# Antibody variants against the PRD domain of LicT

Target, the PRD domain of the *Bacillus subtilis* transcription antiterminator LicT: NIINITKVMQEILSIVKYHFKIEFNEESLHYYRFVTHLKFFAQRLFNGTHMESQDDFLLDTVKEKYHRAYECTKKIQTYIEREYEHKLTSDELLYLTIHIERVVKQA

Starting antibody Fv: VH: QITLKESGPTLVKPTQTLTLTCTVSGFDRDKLQANWIRQPPGKALEWLGVIAIRGVPQYNAAFMSRLTITKDNSKNQVVLTMNNMDPVDTATYYCARRNDDTSSLAWAYWGQGTLVTVSS VL: DIQMTQSPSSLSASVGDRVTITCKASQDISKYLAWYQQKPGKAPKLLIYDASKRATGVPDRFSGSGYGTDFTFTISSLQPEDIATYFCQQALEFPRTFGQGTKLEIK

Modelled complex:
């Protein structure tokens, strides 16, 4: 399943690159943290599990504040849910948006 | 128009392996996915598993040890294989899938169902 | 696994009555709840998805509401053809799980 985990991670990174039309700074701490998060996300995806759930209120705040990163997260959501039949929770959307915002600001 | 049809009906003996084929039509070939669900007589529905577009299956842990779901995109077929059948596995088996055009994972399309009887 | 508990198990009502069925999830499933109608000897038919959205071709007398753990399905004015078993299904996690069903009869 390592090949599948790597493939999902690359698919997500490609969505981000295309959405923002950027190159990642692969030596940055934000990039390392994002890739690490994607690895654990992919592991949960193939295990059919989710992060511990939290209140949707925090996601609503992040939607407004980080609008462009959230729109990218929605593209990732659509892709993953359709390609893998696995729903993303509010917590997954929240943390993806935050990681994307951080990594894109450093590009 | 998306349609699904399960093979069968099927009579199997205890300990034998069940194989069911769901044929799916009316969709974009590179979007083949389907779920298997069963309903024992007079009882609630039970989800068995799904095979996703990317070919990754997910199984209900209660059946995982004896259940395999595969697909053949060229034939538009999703195949259920269940080993070591027992009379308690007697049920109507359905294949079902979501609508490709919505974000919902609810199953808008169901086959008519096929009766599987497990009896000596 | 997420358990889905429906109430009531069976229900008798007159044509024209407002009918309400509830479904409770053992964990927060956000909006990811579907309602199905199943007539004897037939495959289930999707009526409501994402808690409140009607599937294509479903009459407007059928509606749903709820978020989190508590969900309600309503038939605003019962018709004779609505005799069926109705059940809810959560679509957030694997395994997908169903309520035990509510058998609806006409007095």
């Amino acid at each position: 399943n390592i090949i599948n985990i790597t493939k999902v991670m690359q698919e997500i990174l490609s969505i981000v690159k295309y959405h923002f039309k950027i190159e990642f700074n692969e030596e940055s701490l934000h990039y390392y943290r994002f890739v690490t998060h994607l690895k654990f996300f992919a592991q949960r995806l193939f295990n059919g599990t989710h992060m511990e759930s939290q209140d949707d209120f925090l996601l609503d705040t992040v939607k407004e504040k980080y609008h462009r990163a959230y729109e990218c997260t929605k593209k990732i959501q659509t892709y993953i849910e359709r390609e893998y039949e696995h729903k993303l929770t509010s917590d997954e959307l929240l943390y993806l948006t935050i990681h994307i915002e951080r990594v894109v600001k450093q590009a | 128009q998306i349609t699904l049809k399960e093979s069968g009906p099927t009579l199997v003996k205890p300990t034998q392996t069940l194989t069911l084929t769901c044929t799916v039509s009316g969709f974009d070939r590179d979007k083949l996915q389907a779920n298997w669900i069963r309903q024992p007589p007079g009882k609630a529905l039970e989800w068995l598993g799904v095979i996703a577009i990317r070919g990754v299956p997910q199984y209900n842990a209660a059946f995982m040890s004896r259940l395999t779901i595969t697909k053949d995109n060229s034939k538009n077929q999703v195949v259920l294989t269940m080993n070591n059948m027992d009379p308690v596995d007697t049920a109507t088996y359905y294949c079902a899938r979501r609508n490709d055009d919505t974000s919902s994972l609810a199953w808008a399309y169901w086959g008519q169902g096929t009766l599987v009887t497990v009896s000596s | 696994d997420i358990q889905m508990t429906q109430s009531p198990s069976s229900l008798s009502a007159s044509v024209g009555d407002r009918v309400t069925i509830t479904c409770k999830a053992s964990q927060d499933i956000s909006k990811y709840l579907a309602w199905y109608q199943q007539k004897p000897g037939k495959a289930p038919k999707l009526l409501i998805y994402d808690a409140s959205k009607r599937a294509t071709g479903v009459p407007d007398r059928f509606s749903g509401s709820g978020y989190g753990t508590d969900f309600t399905f309503t038939i605003s004015s019962l018709q004779p053809e609505d005799i069926a078993t109705y059940f809810c299904q959560q679509a957030l996690e694997f395994p997908r799980t169903f309520g035990q069903g509510t058998k609806l009869e006409i007095k």

The site centres on a target helix ending in R82, E83 and Y84, and the following loop through E85, H86 and K87. Beside it lie L45, F46, G48 and H50, while another helix supplies K7 and E11. Antibody residues are always marked heavy or light and numbered sequentially along each chain; unmarked residues belong to the target.

Each variant is compared with its parent, the best design so far. All structures and binding effects are model predictions, and experiments might show something different.

## 1. Heavy L105→E

Heavy L105, in CDR-H3, rests against E85, H86 and K87. What happens when it becomes glutamate?

The predicted effect is strongly negative, and the parent stays. The model cannot place this antibody reliably, so new contacts are unknown. A likely cause is the exchange of hydrophobic packing for a negative charge beside acidic E85.

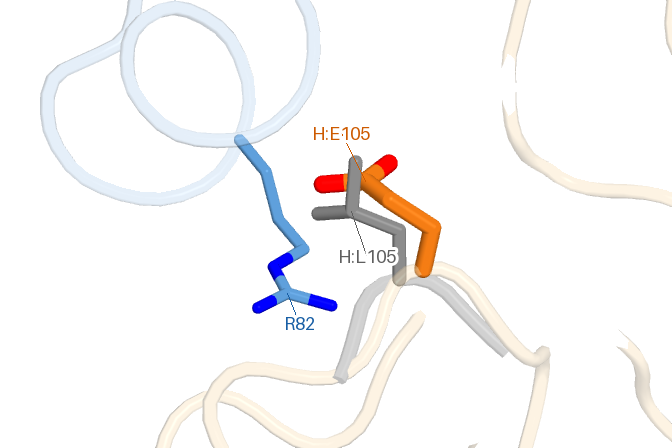
Heavy L105→E near R82, with the parent laid onto the new pose, the old side chain gray, the new one orange and the target residue blue. Only one of the repeated predictions is pictured each time, with dashes for its possible hydrogen bonds; the text goes by what most predictions agree on, which may be fewer bonds.

## 2. Heavy R54→K / light I29→V

Heavy R54, in CDR-H2, forms a salt bridge with E11, lies near the like charge of K7, packs against E83 and Y84, and shares a backbone hydrogen bond with E83. Light I29 has no steady target contact. How do two conservative substitutions fare?

Predicted binding is about the same, and neither is kept. The lysine retains those contacts and adds a hydrogen bond to Y79, while the valine stays off the target. Elsewhere, the light chain gains a bond to G48 but loses those to H50 and D56, so the changes may cancel.

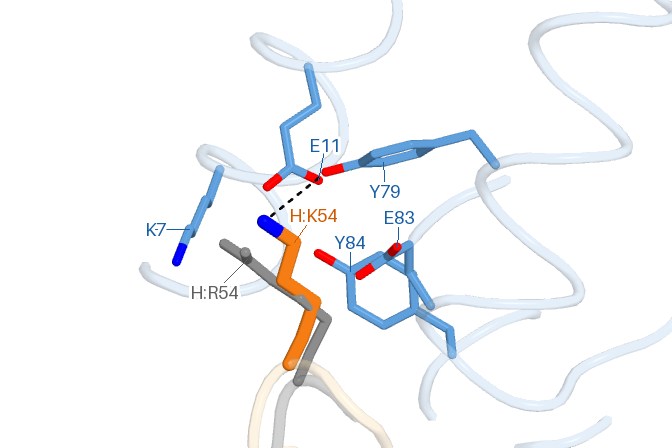
Heavy R54→K with K7, E11, Y79, E83 and Y84.

## 3. Heavy T102→W

Heavy T102, in CDR-H3, makes no lasting contact with the target. What does tryptophan do here?

The variant is far less likely to bind, by the model, and is dropped. No dependable pose emerges to explain why. Perhaps the bulky ring disturbs the loop or blocks its approach.

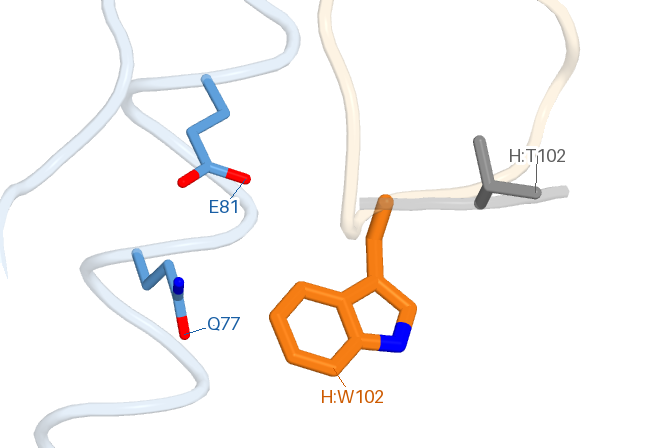
Heavy T102→W with Q77 and E81, the parent laid onto the new pose.

## 4. Light F94→Y

Light F94, in CDR-L3, lies against G48 and E85. Does adding a hydroxyl matter?

The modelled interface deteriorates sharply, leaving no trustworthy pose, and phenylalanine stays. The tip of the ring may have neither room nor a bonding partner for a hydroxyl.

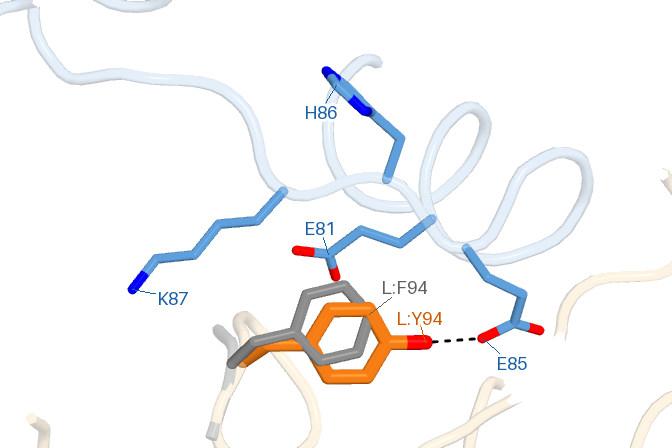
Light F94→Y with E81, E85, H86 and K87, the parent laid onto the new pose.

## 5. Heavy I53→R

Heavy I53, in CDR-H2, touches acidic E83. What follows from giving it a positive charge?

The predicted effect is neutral, so the parent stands. Arginine forms a salt bridge with E83 but also presses against positive R82, and heavy R54 loses its bridge to E11. These costs plausibly offset the new attraction.

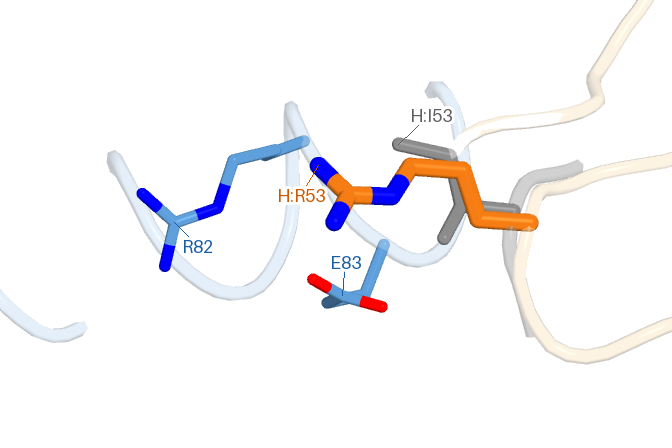
Heavy I53→R with R82 and E83.

## 6. Heavy R54→K

Heavy R54 still pairs with E11, sits near K7 and contacts E83 and Y84. What does lysine do without a second substitution?

This variant is predicted to bind slightly better and becomes the parent. Lysine keeps the E11 bridge, the E83 backbone bond and the packing, and hydrogen-bonds to Y79. Its compact charged tip may suit this spot, though the advantage is too small to show in variant 2.

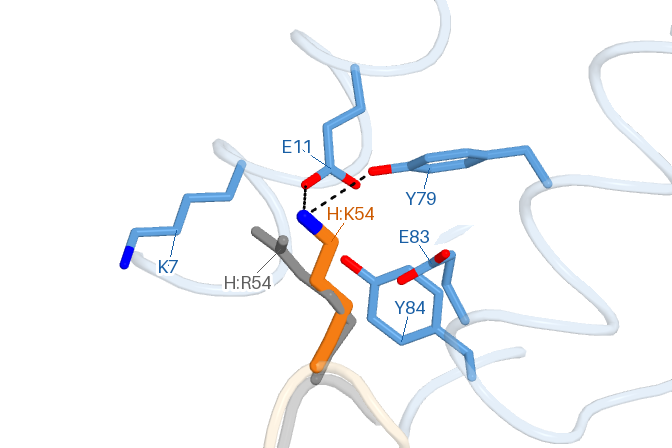
Heavy R54→K among K7, E11, Y79, E83 and Y84.

## 7. Heavy N99→Q

Heavy N99, in CDR-H3, has no stable target contact. Does a longer amide change anything?

Predicted binding hardly moves, and asparagine remains. Glutamine does not engage the target either, and the scattered gains and losses elsewhere appear to balance.

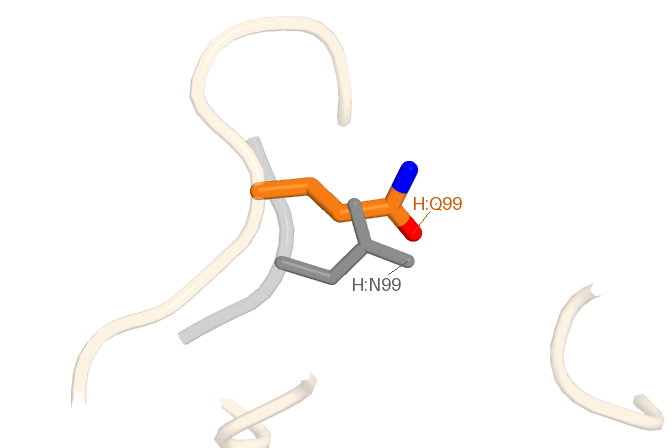
Heavy N99→Q, with no target residue close enough to draw.

## 8. Light E93→S

Light E93, in CDR-L3, leans on H50 in the parent. How does a small, uncharged residue compare?

The modelled interface improves, and serine is carried forward. It only grazes H50, while heavy V50 regains contact with E85 and heavy L105 leaves H86. These contacts do not readily explain the gain; removing an acid from beside a largely acidic site may matter more.

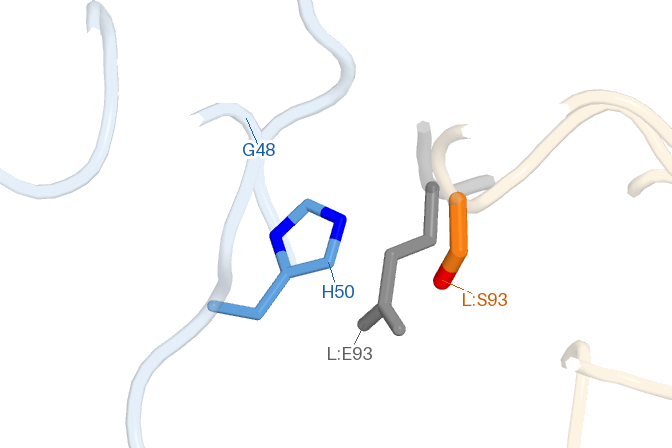
Light E93→S with G48 and H50.

## 9. Heavy Q33→S

Heavy Q33, in CDR-H1, packs against E85. What comes of shortening it to serine?

The model finds binding about equally likely, and the parent is unchanged. Serine hydrogen-bonds to E85, but heavy R98 loses its bond to the R82 backbone and its packing against R82 and E85. One change probably pays for the other.

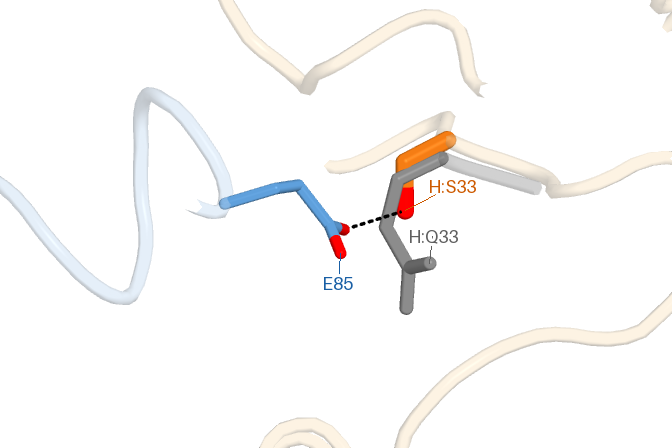
Heavy Q33→S with E85.

## 10. Light L92→F

Light L92, in CDR-L3, touches K87 and bonds through its backbone to H50. How does an aromatic ring fare?

There is no clear predicted effect, so leucine stays. Phenylalanine preserves the backbone bond and lies against H50 and T89 instead of K87, apparently an even trade.

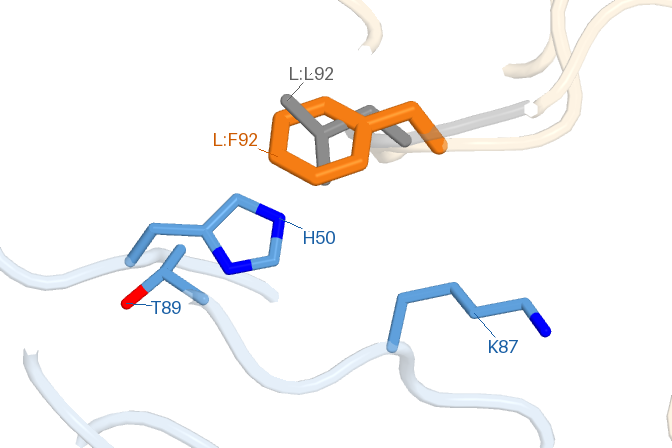
Light L92→F with H50, K87 and T89.

## 11. Heavy A52→P / light S93→L

Heavy A52, in CDR-H2, sits against Y84 and E85, while light S93 just brushes H50. What do proline and leucine do together?

The pair is predicted to bind worse and is set aside. Proline keeps alanine's contacts and leucine packs against H50, but heavy V56 loses F46 and Y84. Proline may reshape CDR-H2, although this variant cannot separate the two substitutions.

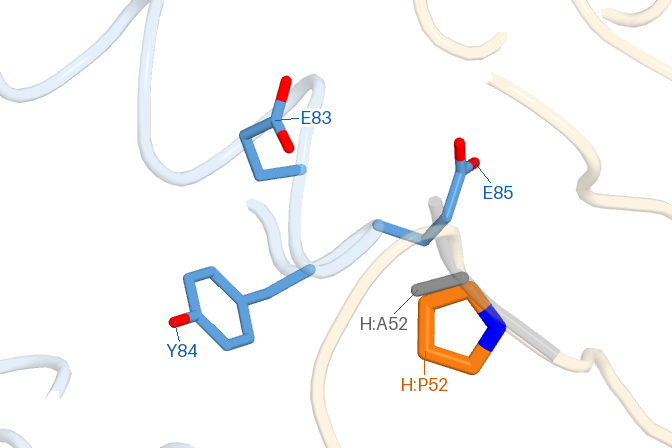
Heavy A52→P with E83, Y84 and E85.

## 12. Heavy D101→W / light F94→N

Heavy D101, in CDR-H3, has no steady target contact, and light F94 now rests on G48 and H86. What if the first gains a ring and the second loses one?

Predicted binding stays level, and neither is adopted. Tryptophan finds no lasting partner. Asparagine loses H86 but still packs against G48 and shares a backbone hydrogen bond with it, while light S93 bonds to H50. Polar contacts may compensate for the ring, but neither substitution is tested alone.

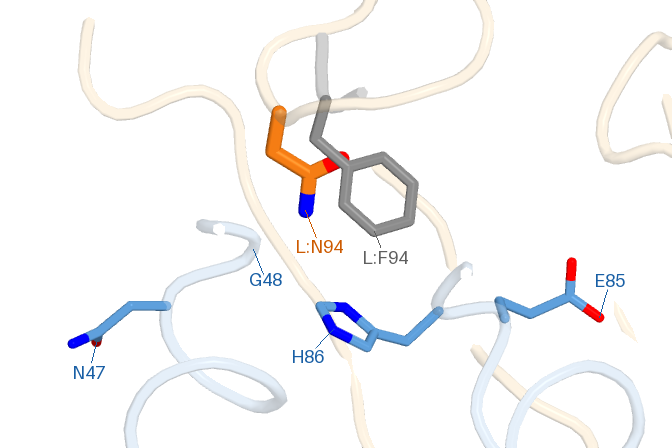
Light F94→N with N47, G48, E85 and H86.

## 13. Light S93→M

Light S93 scarcely reaches H50. Does a long, flexible side chain make a difference?

The modelled interface is about as good as before, and serine is retained. Methionine packs against H50, while heavy S103 loses its backbone bond to K87. Closer contact with H50 seems to offer little net benefit.

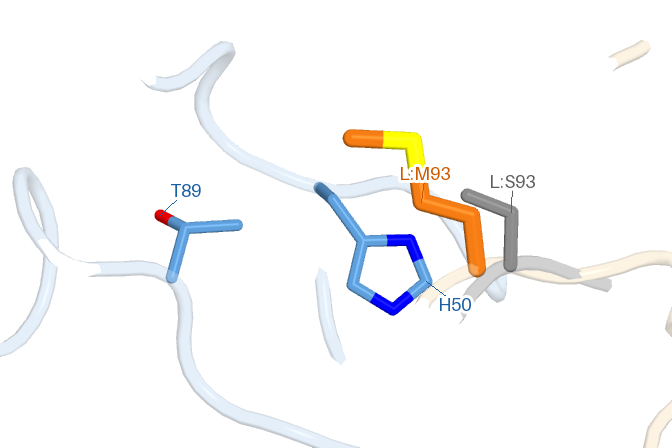
Light S93→M with H50 and T89.

## 14. Light A91→E

Light A91, in CDR-L3, makes glancing contact with K87. What is the effect of an acid here?

The predicted effect is slightly positive, making this the new parent. Glutamate also only skims K87 and forms no salt bridge. Longer-range attraction to the lysine is possible, but the contacts leave the gain unexplained.

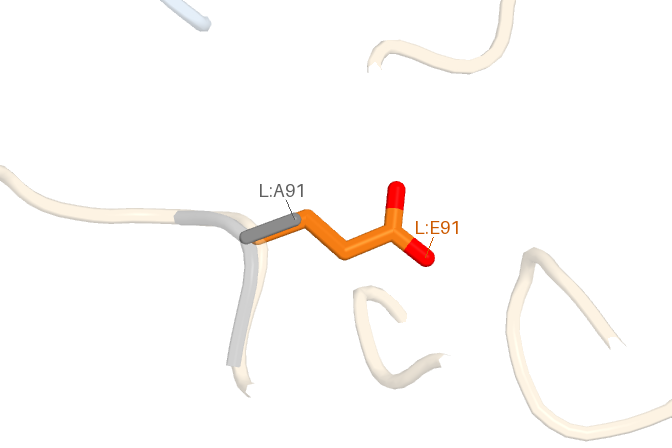
Light A91→E, with no target residue near enough to draw.

## 15. Heavy Q33→S / heavy R98→F

Heavy Q33 touches E85. Heavy R98, in CDR-H3, packs against R82 and E85, forms a salt bridge with E85, and bonds to the backbone of R82 despite their like charges. How do serine and phenylalanine compare?

By the model, the variant is slightly more likely to bind, and both substitutions are carried forward. Phenylalanine keeps the packing, while heavy S33 and heavy N35 hydrogen-bond to E85. Those bonds may replace the salt bridge as the repulsion from R82 disappears. Serine alone is neutral in variant 9, but phenylalanine is not tested alone, so the credit belongs to the pair.

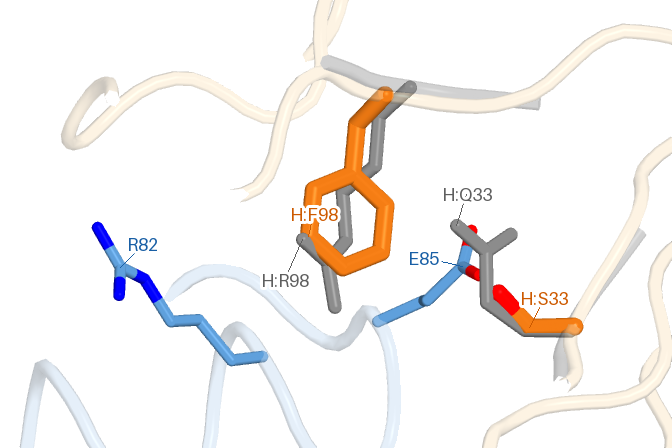
Heavy Q33→S / heavy R98→F with R82 and E85.

## 16. Light F94→A

Light F94 lies against G48 and H86. What happens when only a methyl group remains?

The modelled interface deteriorates, and the parent stays. Alanine hardly reaches G48, and heavy Q58 trades its bonds to the L45 and F46 backbone for one to that of Y84. Alanine probably fills too little space, without the polar compensation seen in variant 12.

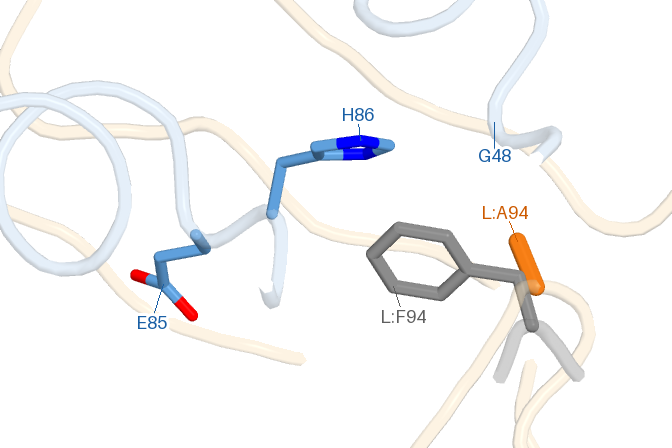
Light F94→A with G48, E85 and H86.

## 17. Light S93→L

Light S93 still only brushes H50. What does leucine do by itself?

The predicted effect is neutral, and serine remains. Leucine packs against H50, while heavy D100 and heavy T102 lose backbone bonds to R82. Serine, methionine and leucine all fare alike, suggesting that charge matters more than size here. The result also points to proline as the problem in variant 11, though the parents differ.

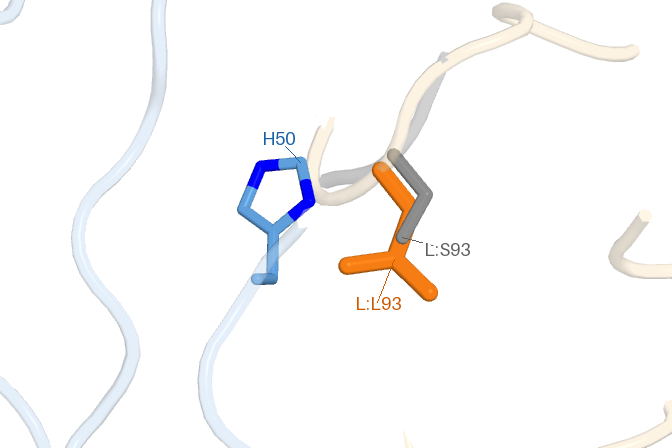
Light S93→L with H50.

## 18. Heavy K31→R / heavy Q58→R

Heavy K31, in CDR-H1, has no steady target contact. Heavy Q58, in CDR-H2, hydrogen-bonds to the backbone of L45 and F46. What do two arginines bring?

This variant is predicted to bind worse and is not kept. Heavy R31 forms a salt bridge with E83, and heavy R58 retains both bonds while packing against F46. The contacts look favorable and do not account for the decline.

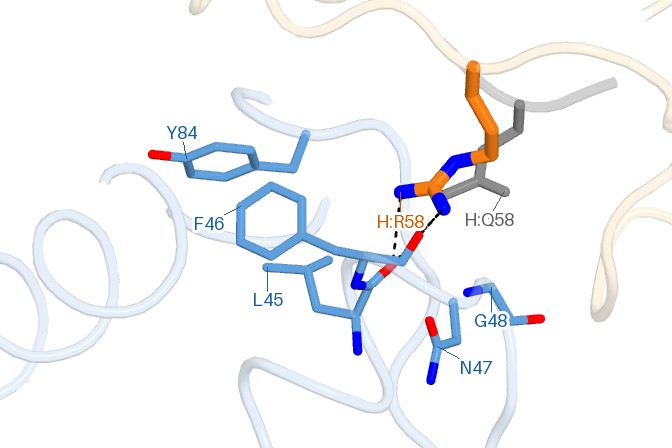
Heavy Q58→R with L45, F46, N47, G48 and Y84.

## 19. Heavy Q58→R

Heavy Q58 again starts out bonded to the L45 and F46 backbone. How does this arginine fare alone?

The predicted effect is negative, so glutamine stays. Arginine bonds only to L45, and light F94 loses contact with G48. Since variant 18 declines even with both bonds intact, arginine's bulk or charge is a likelier cause than the missing bond.

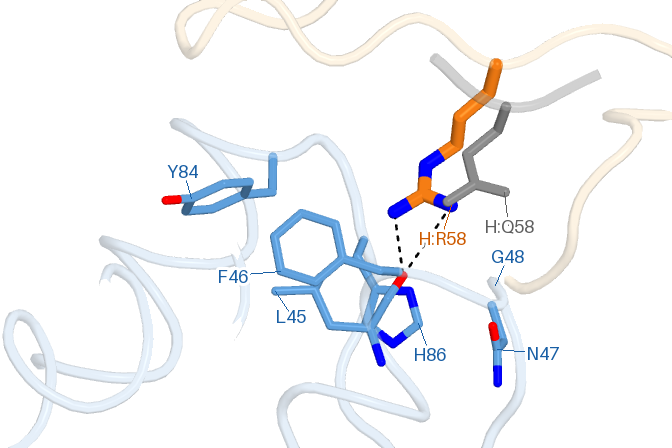
Heavy Q58→R with L45, F46, N47, G48, Y84 and H86.

## The resulting design

Variant 15 is the best of the series and is predicted to bind far better than the start. It carries heavy Q33→S / heavy R54→K / heavy R98→F / light A91→E / light E93→S.

Its sequence: VH: QITLKESGPTLVKPTQTLTLTCTVSGFDRDKLSANWIRQPPGKALEWLGVIAIKGVPQYNAAFMSRLTITKDNSKNQVVLTMNNMDPVDTATYYCARFNDDTSSLAWAYWGQGTLVTVSS VL: DIQMTQSPSSLSASVGDRVTITCKASQDISKYLAWYQQKPGKAPKLLIYDASKRATGVPDRFSGSGYGTDFTFTISSLQPEDIATYFCQQELSFPRTFGQGTKLEIK

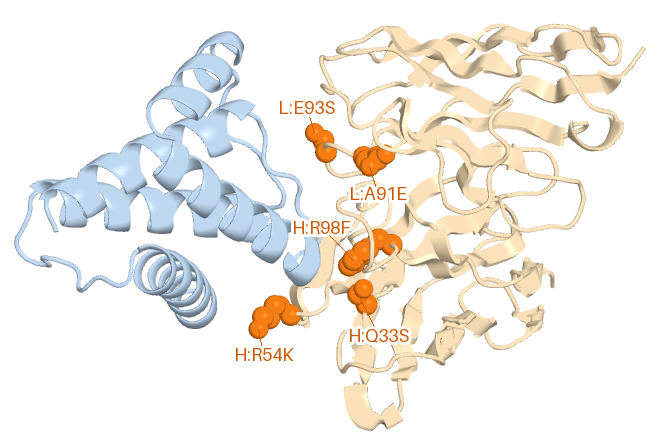
The whole final complex, with the target pale blue, the antibody pale orange and side chains that differ from the start as orange spheres.

## What this target wants

The predictions favor surrounding E85 with hydrogen bonds and nonpolar packing. Heavy S33 and heavy N35 bond to it, light R96 holds its backbone, and heavy F98 and heavy L105 lie against it. R82 meets the uncharged ring of heavy F98 and the CDR-H3 backbone, while heavy L105 and light Y32 cover K87.

In CDR-H2, the model favors a small alanine at heavy 52 against Y84, lysine by a slight margin at heavy 54 for E11 and Y79, and glutamine at heavy 58 for the L45 and F46 backbone. Heavy V56 supplies packing against F46 and Y84. In CDR-L3, it favors an uncharged residue at light 93, mildly prefers glutamate at light 91, and is suited by phenylalanine at light 94, where asparagine is tolerated in one paired variant.

The predictions argue most strongly against an acid at heavy 105, tryptophan at heavy 102 and tyrosine at light 94. They also disfavor alanine at light 94, arginine at heavy 58 and probably proline at heavy 52. Extra packing against H50 or an added salt bridge to E83 brings no predicted gain in these variants.